The target is ferrous iron transport protein A from Eubacteriales.

Target sequence: MKENLHATKKANALCDLKKGQFGCVNGLDSSEGMNRRLQDIGLIEGTTVECVQLSPGGELAAYLVRGAVMALRTEDAAKVYINKM

Starting nanobody, numbered sequentially rather than by an antibody scheme: QVQLQESGGGLVQPGGSLRLSCAASGRTPSKYIVSWFRQAPGKEREFVAVADWFQGIIFYADSVQGRFTVSRDDAKNTVYLQMNSLKPEDTAVYYCAIFIFDGGSSARTYWGQGTQVTVSS

In silico complex, binder last:
């Protein structure tokens, strides 16, 4: 496999957003059940997401998705791929 | 359908405390996410707090961390926002919103009407 695959993962996940930054969802790479839950709440391709707060320890963040706020652990947010806006 | 009504707002001096209530009527499952927002006149609506009762995660905006606490009383179908050490900057209409995820395709966000909090000398 090409080493460029590692480079394409850099800085392109939901957890990479800082407070006030926006991203557009372009994929999910979690378990089937988790992906389904994330999709049900609106984390689907083309959806705009804003990071509205980061925890002090960096373990959690709150995201505004289609008018609802949800908190995600960093390991879960790392599996939501985005294009930074 | 769920209907939400905030209450408990009012006029309070700086340093004072208020407890806001967000009472839900209608069908409420045991698993939901509640958020609090506030909006001052002429300003954008601002995130205050989120409580994910499904995951047991509670998280606050930096501006209120350590002063505000979210809790709930399941018997009363009510969520609370305890606000301590209030500042004039906390003056706003406070809104609760509940995101209900029922495990199917019908996840929804419901908003309350708002309650005014005024912090002034």
């Amino acid at each position: 496999m090409k080493e460029n695959l590692h480079a394409t993962k850099k800085a392109n996940a939901l957890c990479d957003l800082k407070k006030g930054q926006f991203g557009c969802v372009n994929g999910l790479d979690s378990s089937e059940g988790m992906n389904r839950r994330l999709q049900d709440i609106g984390l689907i391709e083309g959806t705009t997401v804003e990071c509205v707060q980061l925890s002090p320890g960096g373990e959690l963040a709150a995201y505004l998705v289609r008018g609802a706020v949800m908190a995600l652990r960093t390991e879960d947010a790392a599996k939501v791929y985005i294009n930074k806006m | 359908q769920v209907q939400l009504q905030e209450s408990g707002g009012g006029l309070v001096q700086p340093g004072g405390s208020l407890r806001l209530s967000c009472a839900a009527s209608g069908r409420t499952p045991s698993k939901y996410i509640v958020s609090w927002f506030r909006q001052a006149p002429g300003k954008e609506r601002e995130f205050v707090a989120v409580a994910d009762w499904f995951q047991g995660i509670i998280f606050y905006a930096d501006s209120v961390q350590g002063r505000f606490t979210v809790s709930r009383d399941d018997a009363k179908n009510t969520v609370y926002l305890q606000m301590n050490s209030l500042k004039p900057e906390d003056t706003a209409v406070y809104y609760c919103a509940i995101f209900i995820f029922d495990g199917g395709s019908s996840a929804r966000t419901y908003w309350g009407q708002g309650t005014q909090v005024t912090v002034s000398s």

All structures and binding effects described here come from computation, not experiment.

The first variant carries F59H, in the binder's CDR2, and ranks far worse than the starting design. Phe59 lies against target Gln53, Leu54, Ser55, Ala61 and Ala62. With histidine there, the binder cannot be placed reliably, so its contacts are unknown. A smaller, more polar ring probably covers this largely nonpolar patch poorly.

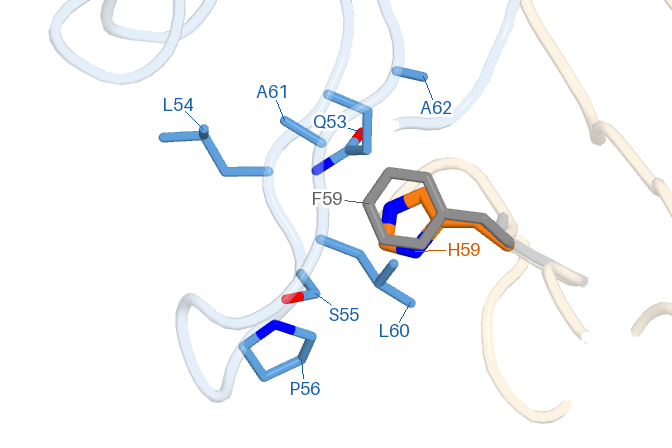
F59H laid onto the earlier pose, with the old side chain gray, the new one orange and target residues blue, including Gln53, Leu54, Ser55 and Ala62. In every panel, a dashed line is a polar contact in that particular model; the text goes by what most predictions agree on, which may be fewer bonds.

F101W, in CDR3, leaves the prediction about level, and the starting design remains the incumbent. Phe101 rests on target Asp40 and Ile41, whereas tryptophan rests on Arg37 and Asp40, and binder Ser35 gains contact with target Val69. The larger ring seems to exchange one part of the helix for another without net benefit.

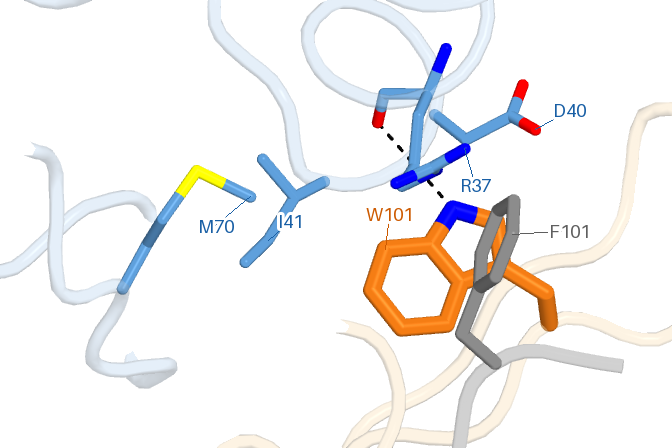
F101W beside target Arg37, Asp40, Ile41 and Met70.

At the same position, F101D also ranks about the same as the incumbent. Aspartate loses target Ile41 and puts a negative charge near target Asp40, which should be unfavorable. New contacts may compensate, as binder Phe99 reaches target Met70 and binder Thr109 settles against target Ala68.

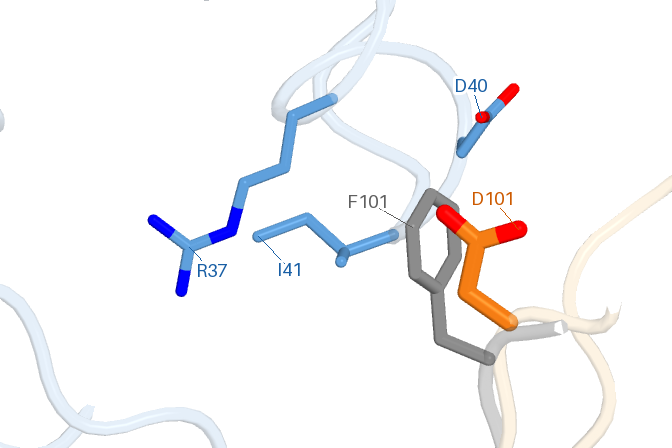
F101D with target Arg37, Asp40 and Ile41.

The CDR3 edit A107S comes out ahead in the prediction and is carried forward. Alanine and serine both only graze target Asp40. A hydroxyl is a reasonable neighbor for a carboxylate, but no hydrogen bond appears in this variant, and the contacts do not explain the gain.

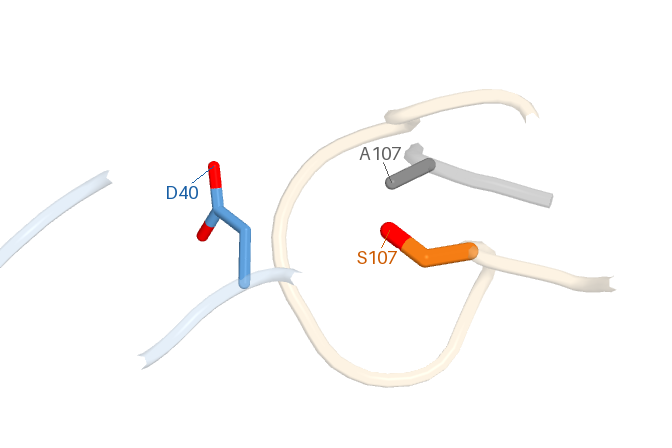
A107S near target Asp40.

With S35Y, in CDR1, the modelled interaction gets much weaker. Ser35 makes only glancing contact with target Val69, and the tyrosine variant has no dependable binding geometry. There may be too little room here for an aromatic ring.

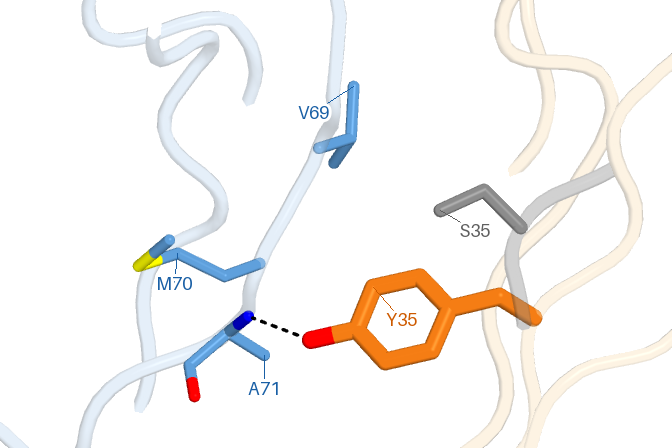
S35Y alongside target Val69, Met70 and Ala71.

G104R, in CDR3, makes no appreciable difference to the ranking and is not kept. Gly104 sits at the edge of contact with target Asp40. Arginine could in principle pair with that acid, but it finds no lasting partner, and binder Phe59 loses contact with target Leu60. An opposite charge nearby does not guarantee a salt bridge.

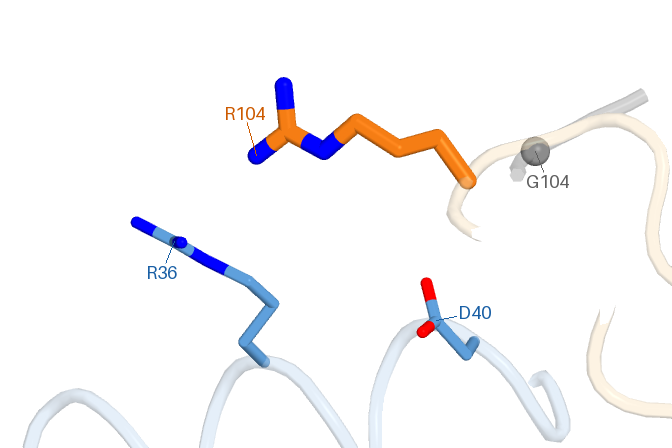
G104R with target Arg36 and Asp40.

Back in CDR2, F59E brings a large predicted loss. In the incumbent, Phe59 spreads across target Gln53 to Ser55, Leu60 to Ala62, and Ala71. Glutamate, like histidine, leaves the arrangement of the complex uncertain. Burying a charge is costly, and both results suggest that this patch favors a broad hydrophobic side chain.

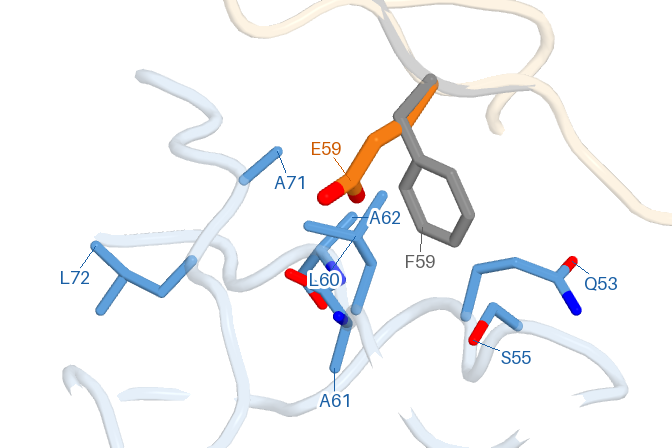
F59E laid onto the earlier pose, among target residues including Gln53, Ser55, Leu60, Ala62 and Ala71.

The F101V variant ranks worse than the incumbent. Phe101, which at this stage leans on target Asp40, gives way to a valine with no persistent target contact. Binder Gln55 also loses its hydrogen bond to the backbone of target Ala71. Since the small aspartate is tolerated in the starting design, size alone is an unlikely explanation, and the loss of contact may matter more.

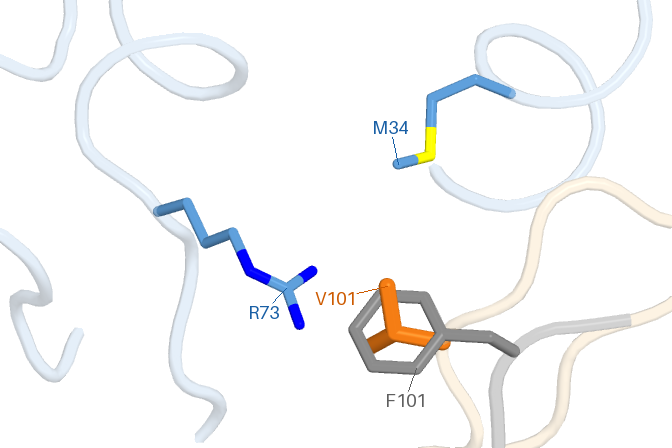
F101V with the old binder laid onto the new pose, showing target Met34 and Arg73.

S35G comes out behind in the prediction. The light touch of Ser35 on target Val69 disappears, and the binder shifts. Its Ile33 now meets target Leu60, Ala71 and Arg73, but its Phe47 and Val50 leave target Val69, and its Phe54 leaves target Arg37. Taken with the tyrosine result, this suggests that a small side chain at position 35 helps seat the binder.

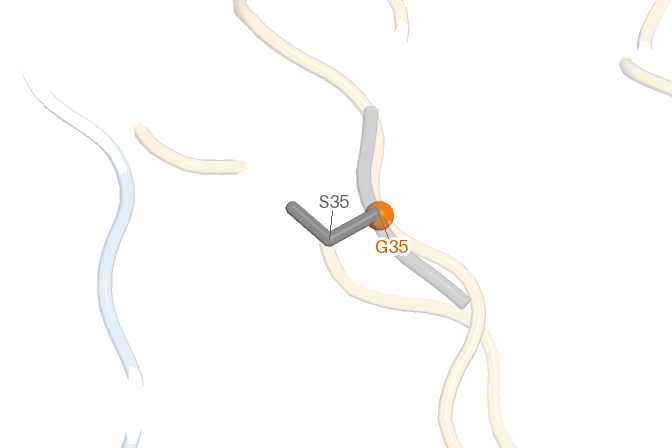
S35G with the old binder laid onto the new pose and no target residue near enough to draw.

K31D, in CDR1, produces a large predicted gain and joins A107S in the incumbent. Lys31 has no stable contact with the target, and Asp31 only brushes target Arg37. The clearer changes lie in CDR2, where binder Asp52 forms a salt bridge with Arg37, binder Gln55 gains a backbone hydrogen bond with target Arg73, and binder Ile57 meets target Ala71. Reversing the charge plausibly removes a repulsion and lets the target's arginine settle against the binder.

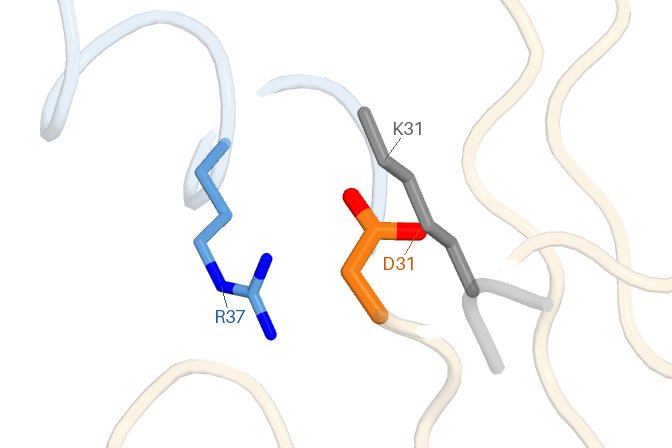
K31D near target Arg37.

With F99L, in CDR3, the modelled interaction gets weaker. Phe99 covers target Asp40 and Ile41, while leucine reaches only Ile41. The hydrogen bonds that binder Gly104 and Ser107 now make to Asp40 in the incumbent are lost too, as is the contact of binder Ile57 with target Ala71. The ring may both cover the helix and hold the rest of CDR3 in position.

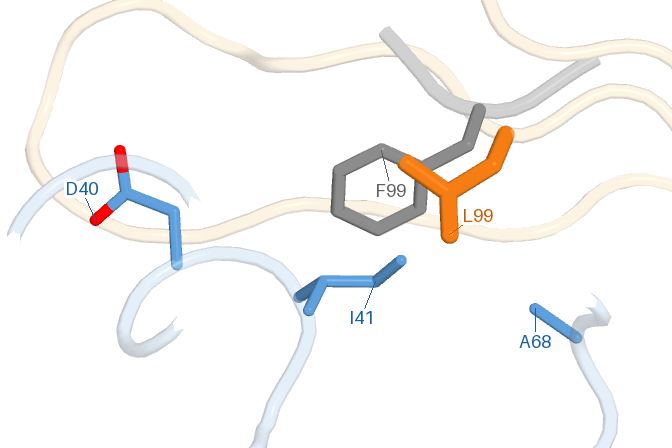
F99L beside target Asp40, Ile41 and Ala68.

The CDR2 edit D52P ranks far worse. It removes the carboxylate that pairs with target Arg37, and no trustworthy placement of the binder emerges. Proline also restricts the backbone and lacks an amide hydrogen, so loop distortion may add to the cost of losing the charge.

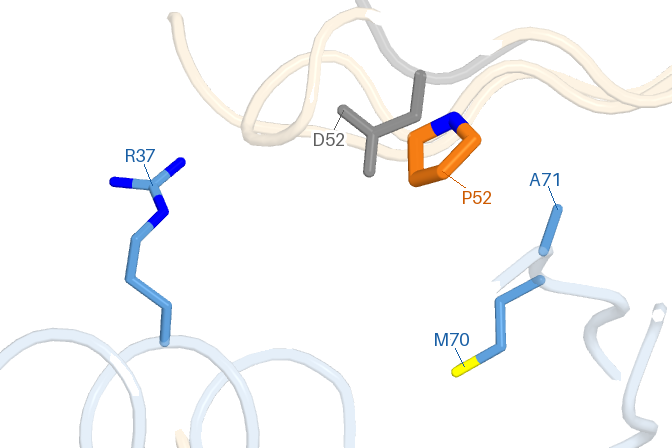
D52P with target Arg37, Met70 and Ala71.

T109L, in CDR3, makes the modelled interaction stronger, and this variant becomes the incumbent. Threonine scarcely reaches target Ala68, whereas leucine lies against both Gly67 and Ala68, small residues that a longer nonpolar side chain can cover. Elsewhere, binder Asp31 forms a salt bridge with target Arg37, and binder Phe59 and Phe101 meet target Ala71 and Met70, respectively. The gain may therefore reflect closer seating overall as well as local packing.

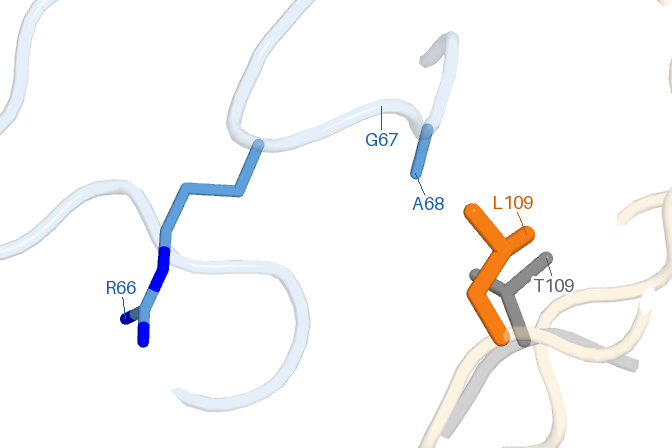
T109L next to target Arg66, Gly67 and Ala68.

On this background, F101Q comes out far behind in the prediction. Phe101 now nestles among target Arg37, Asp40, Ile41 and Met70, but glutamine lies against target Arg73 in a shifted complex. Binder Asp31 switches its salt bridge from Arg37 to Arg73, and binder Ile33 moves from Met70 to target Leu60. Target Val69 gains a backbone hydrogen bond from binder Ser35 but loses binder Val50. Given the earlier tolerance of aspartate, the ring may have become more important as the interface closed around it.

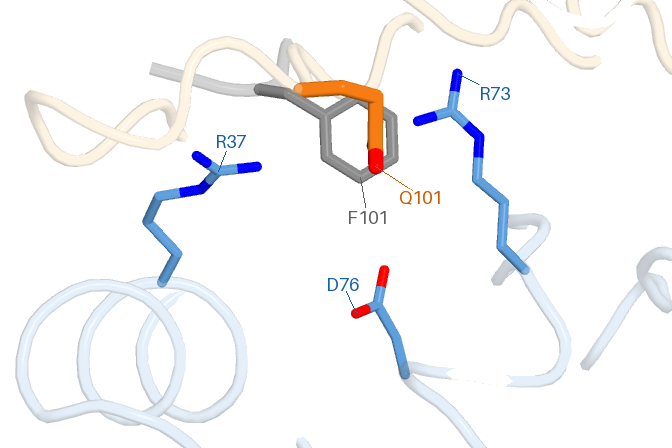
F101Q with the old binder laid onto the new pose, showing target Arg37, Arg73 and Asp76.

F101I gives a predicted loss. Isoleucine keeps target Arg37 and Ile41 but misses Asp40 and Met70. Binder Ile33 gains target Ile41, and binder Tyr60 gains a backbone hydrogen bond with target Gln53. Against this, binder Phe47 leaves Gln53, and binder Gln55 and Phe59 lose their hold on target Ala71. In this incumbent, hydrophobicity alone apparently cannot replace the reach of the ring.

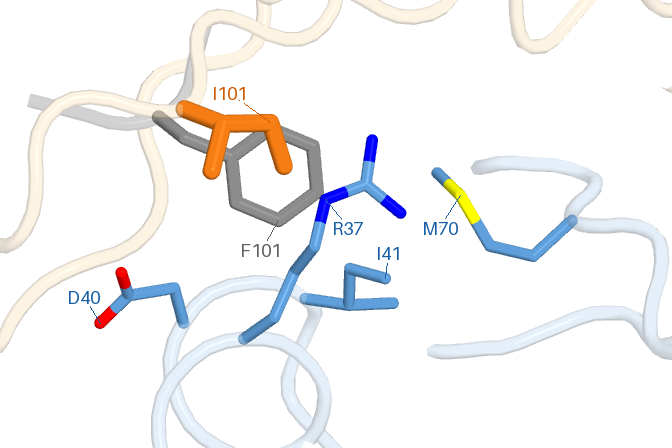
F101I among target Arg37, Asp40, Ile41 and Met70.

The D52E variant ranks worse than the incumbent. Glutamate preserves the charge, but instead of pairing with target Arg37 it lies against target Met70 and Ala71 and hydrogen-bonds to the Ala71 backbone. Binder Gln55 loses its own bond to that backbone, and binder Phe101 loses target Ile41 and Met70. The extra methylene seems to put the carboxylate out of register with the arginine.

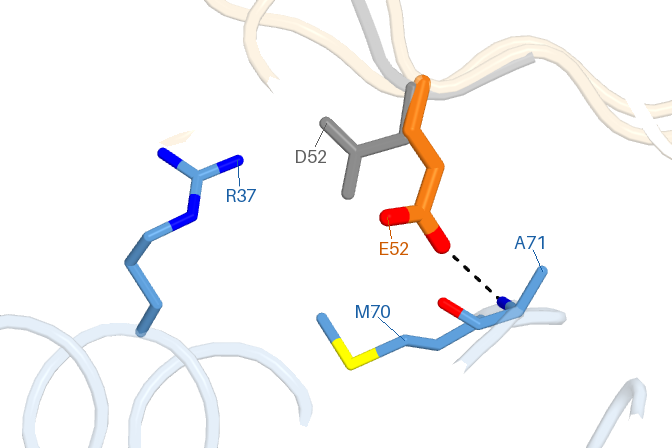
D52E beside target Arg37, Met70 and Ala71.

The best design overall carries K31D, A107S and T109L. It ranks far better than the starting nanobody, and its interface is predicted with confidence.

Final sequence: QVQLQESGGGLVQPGGSLRLSCAASGRTPSDYIVSWFRQAPGKEREFVAVADWFQGIIFYADSVQGRFTVSRDDAKNTVYLQMNSLKPEDTAVYYCAIFIFDGGSSSRLYWGQGTQVTVSS

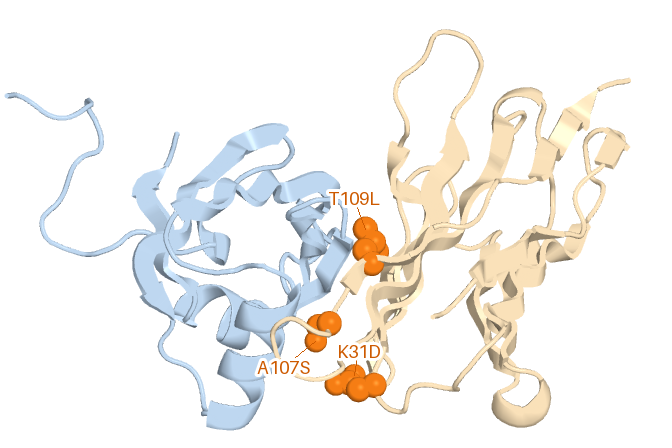
The whole final complex, with the target pale blue, the binder pale orange and the side chains from K31D, A107S and T109L as orange spheres.

Against this target, the predictions favor hydrophobic cover for the strands. Binder Phe59 spans the patch around target Leu54 and Ala62, binder Phe37, Phe47 and Val50 gather on target Val69, and binder Leu109 extends the cover to target Gly67 and Ala68. Hydrogen bonds from binder Gln55 and Asp62 accompany this packing, though neither position is tested by an edit.

At the target's helix, the predictions favor aspartates at binder positions 31 and 52 to pair with Arg37, and aromatic rings at 99 and 101 over Asp40 and Ile41. They also favor serine at binder position 107, which hydrogen-bonds to target Asp40 in the final complex. They disfavor lysine at 31, a bulky or absent side chain at 35, proline or glutamate at 52, polar replacements at 59, leucine at 99, and valine, isoleucine or glutamine at 101.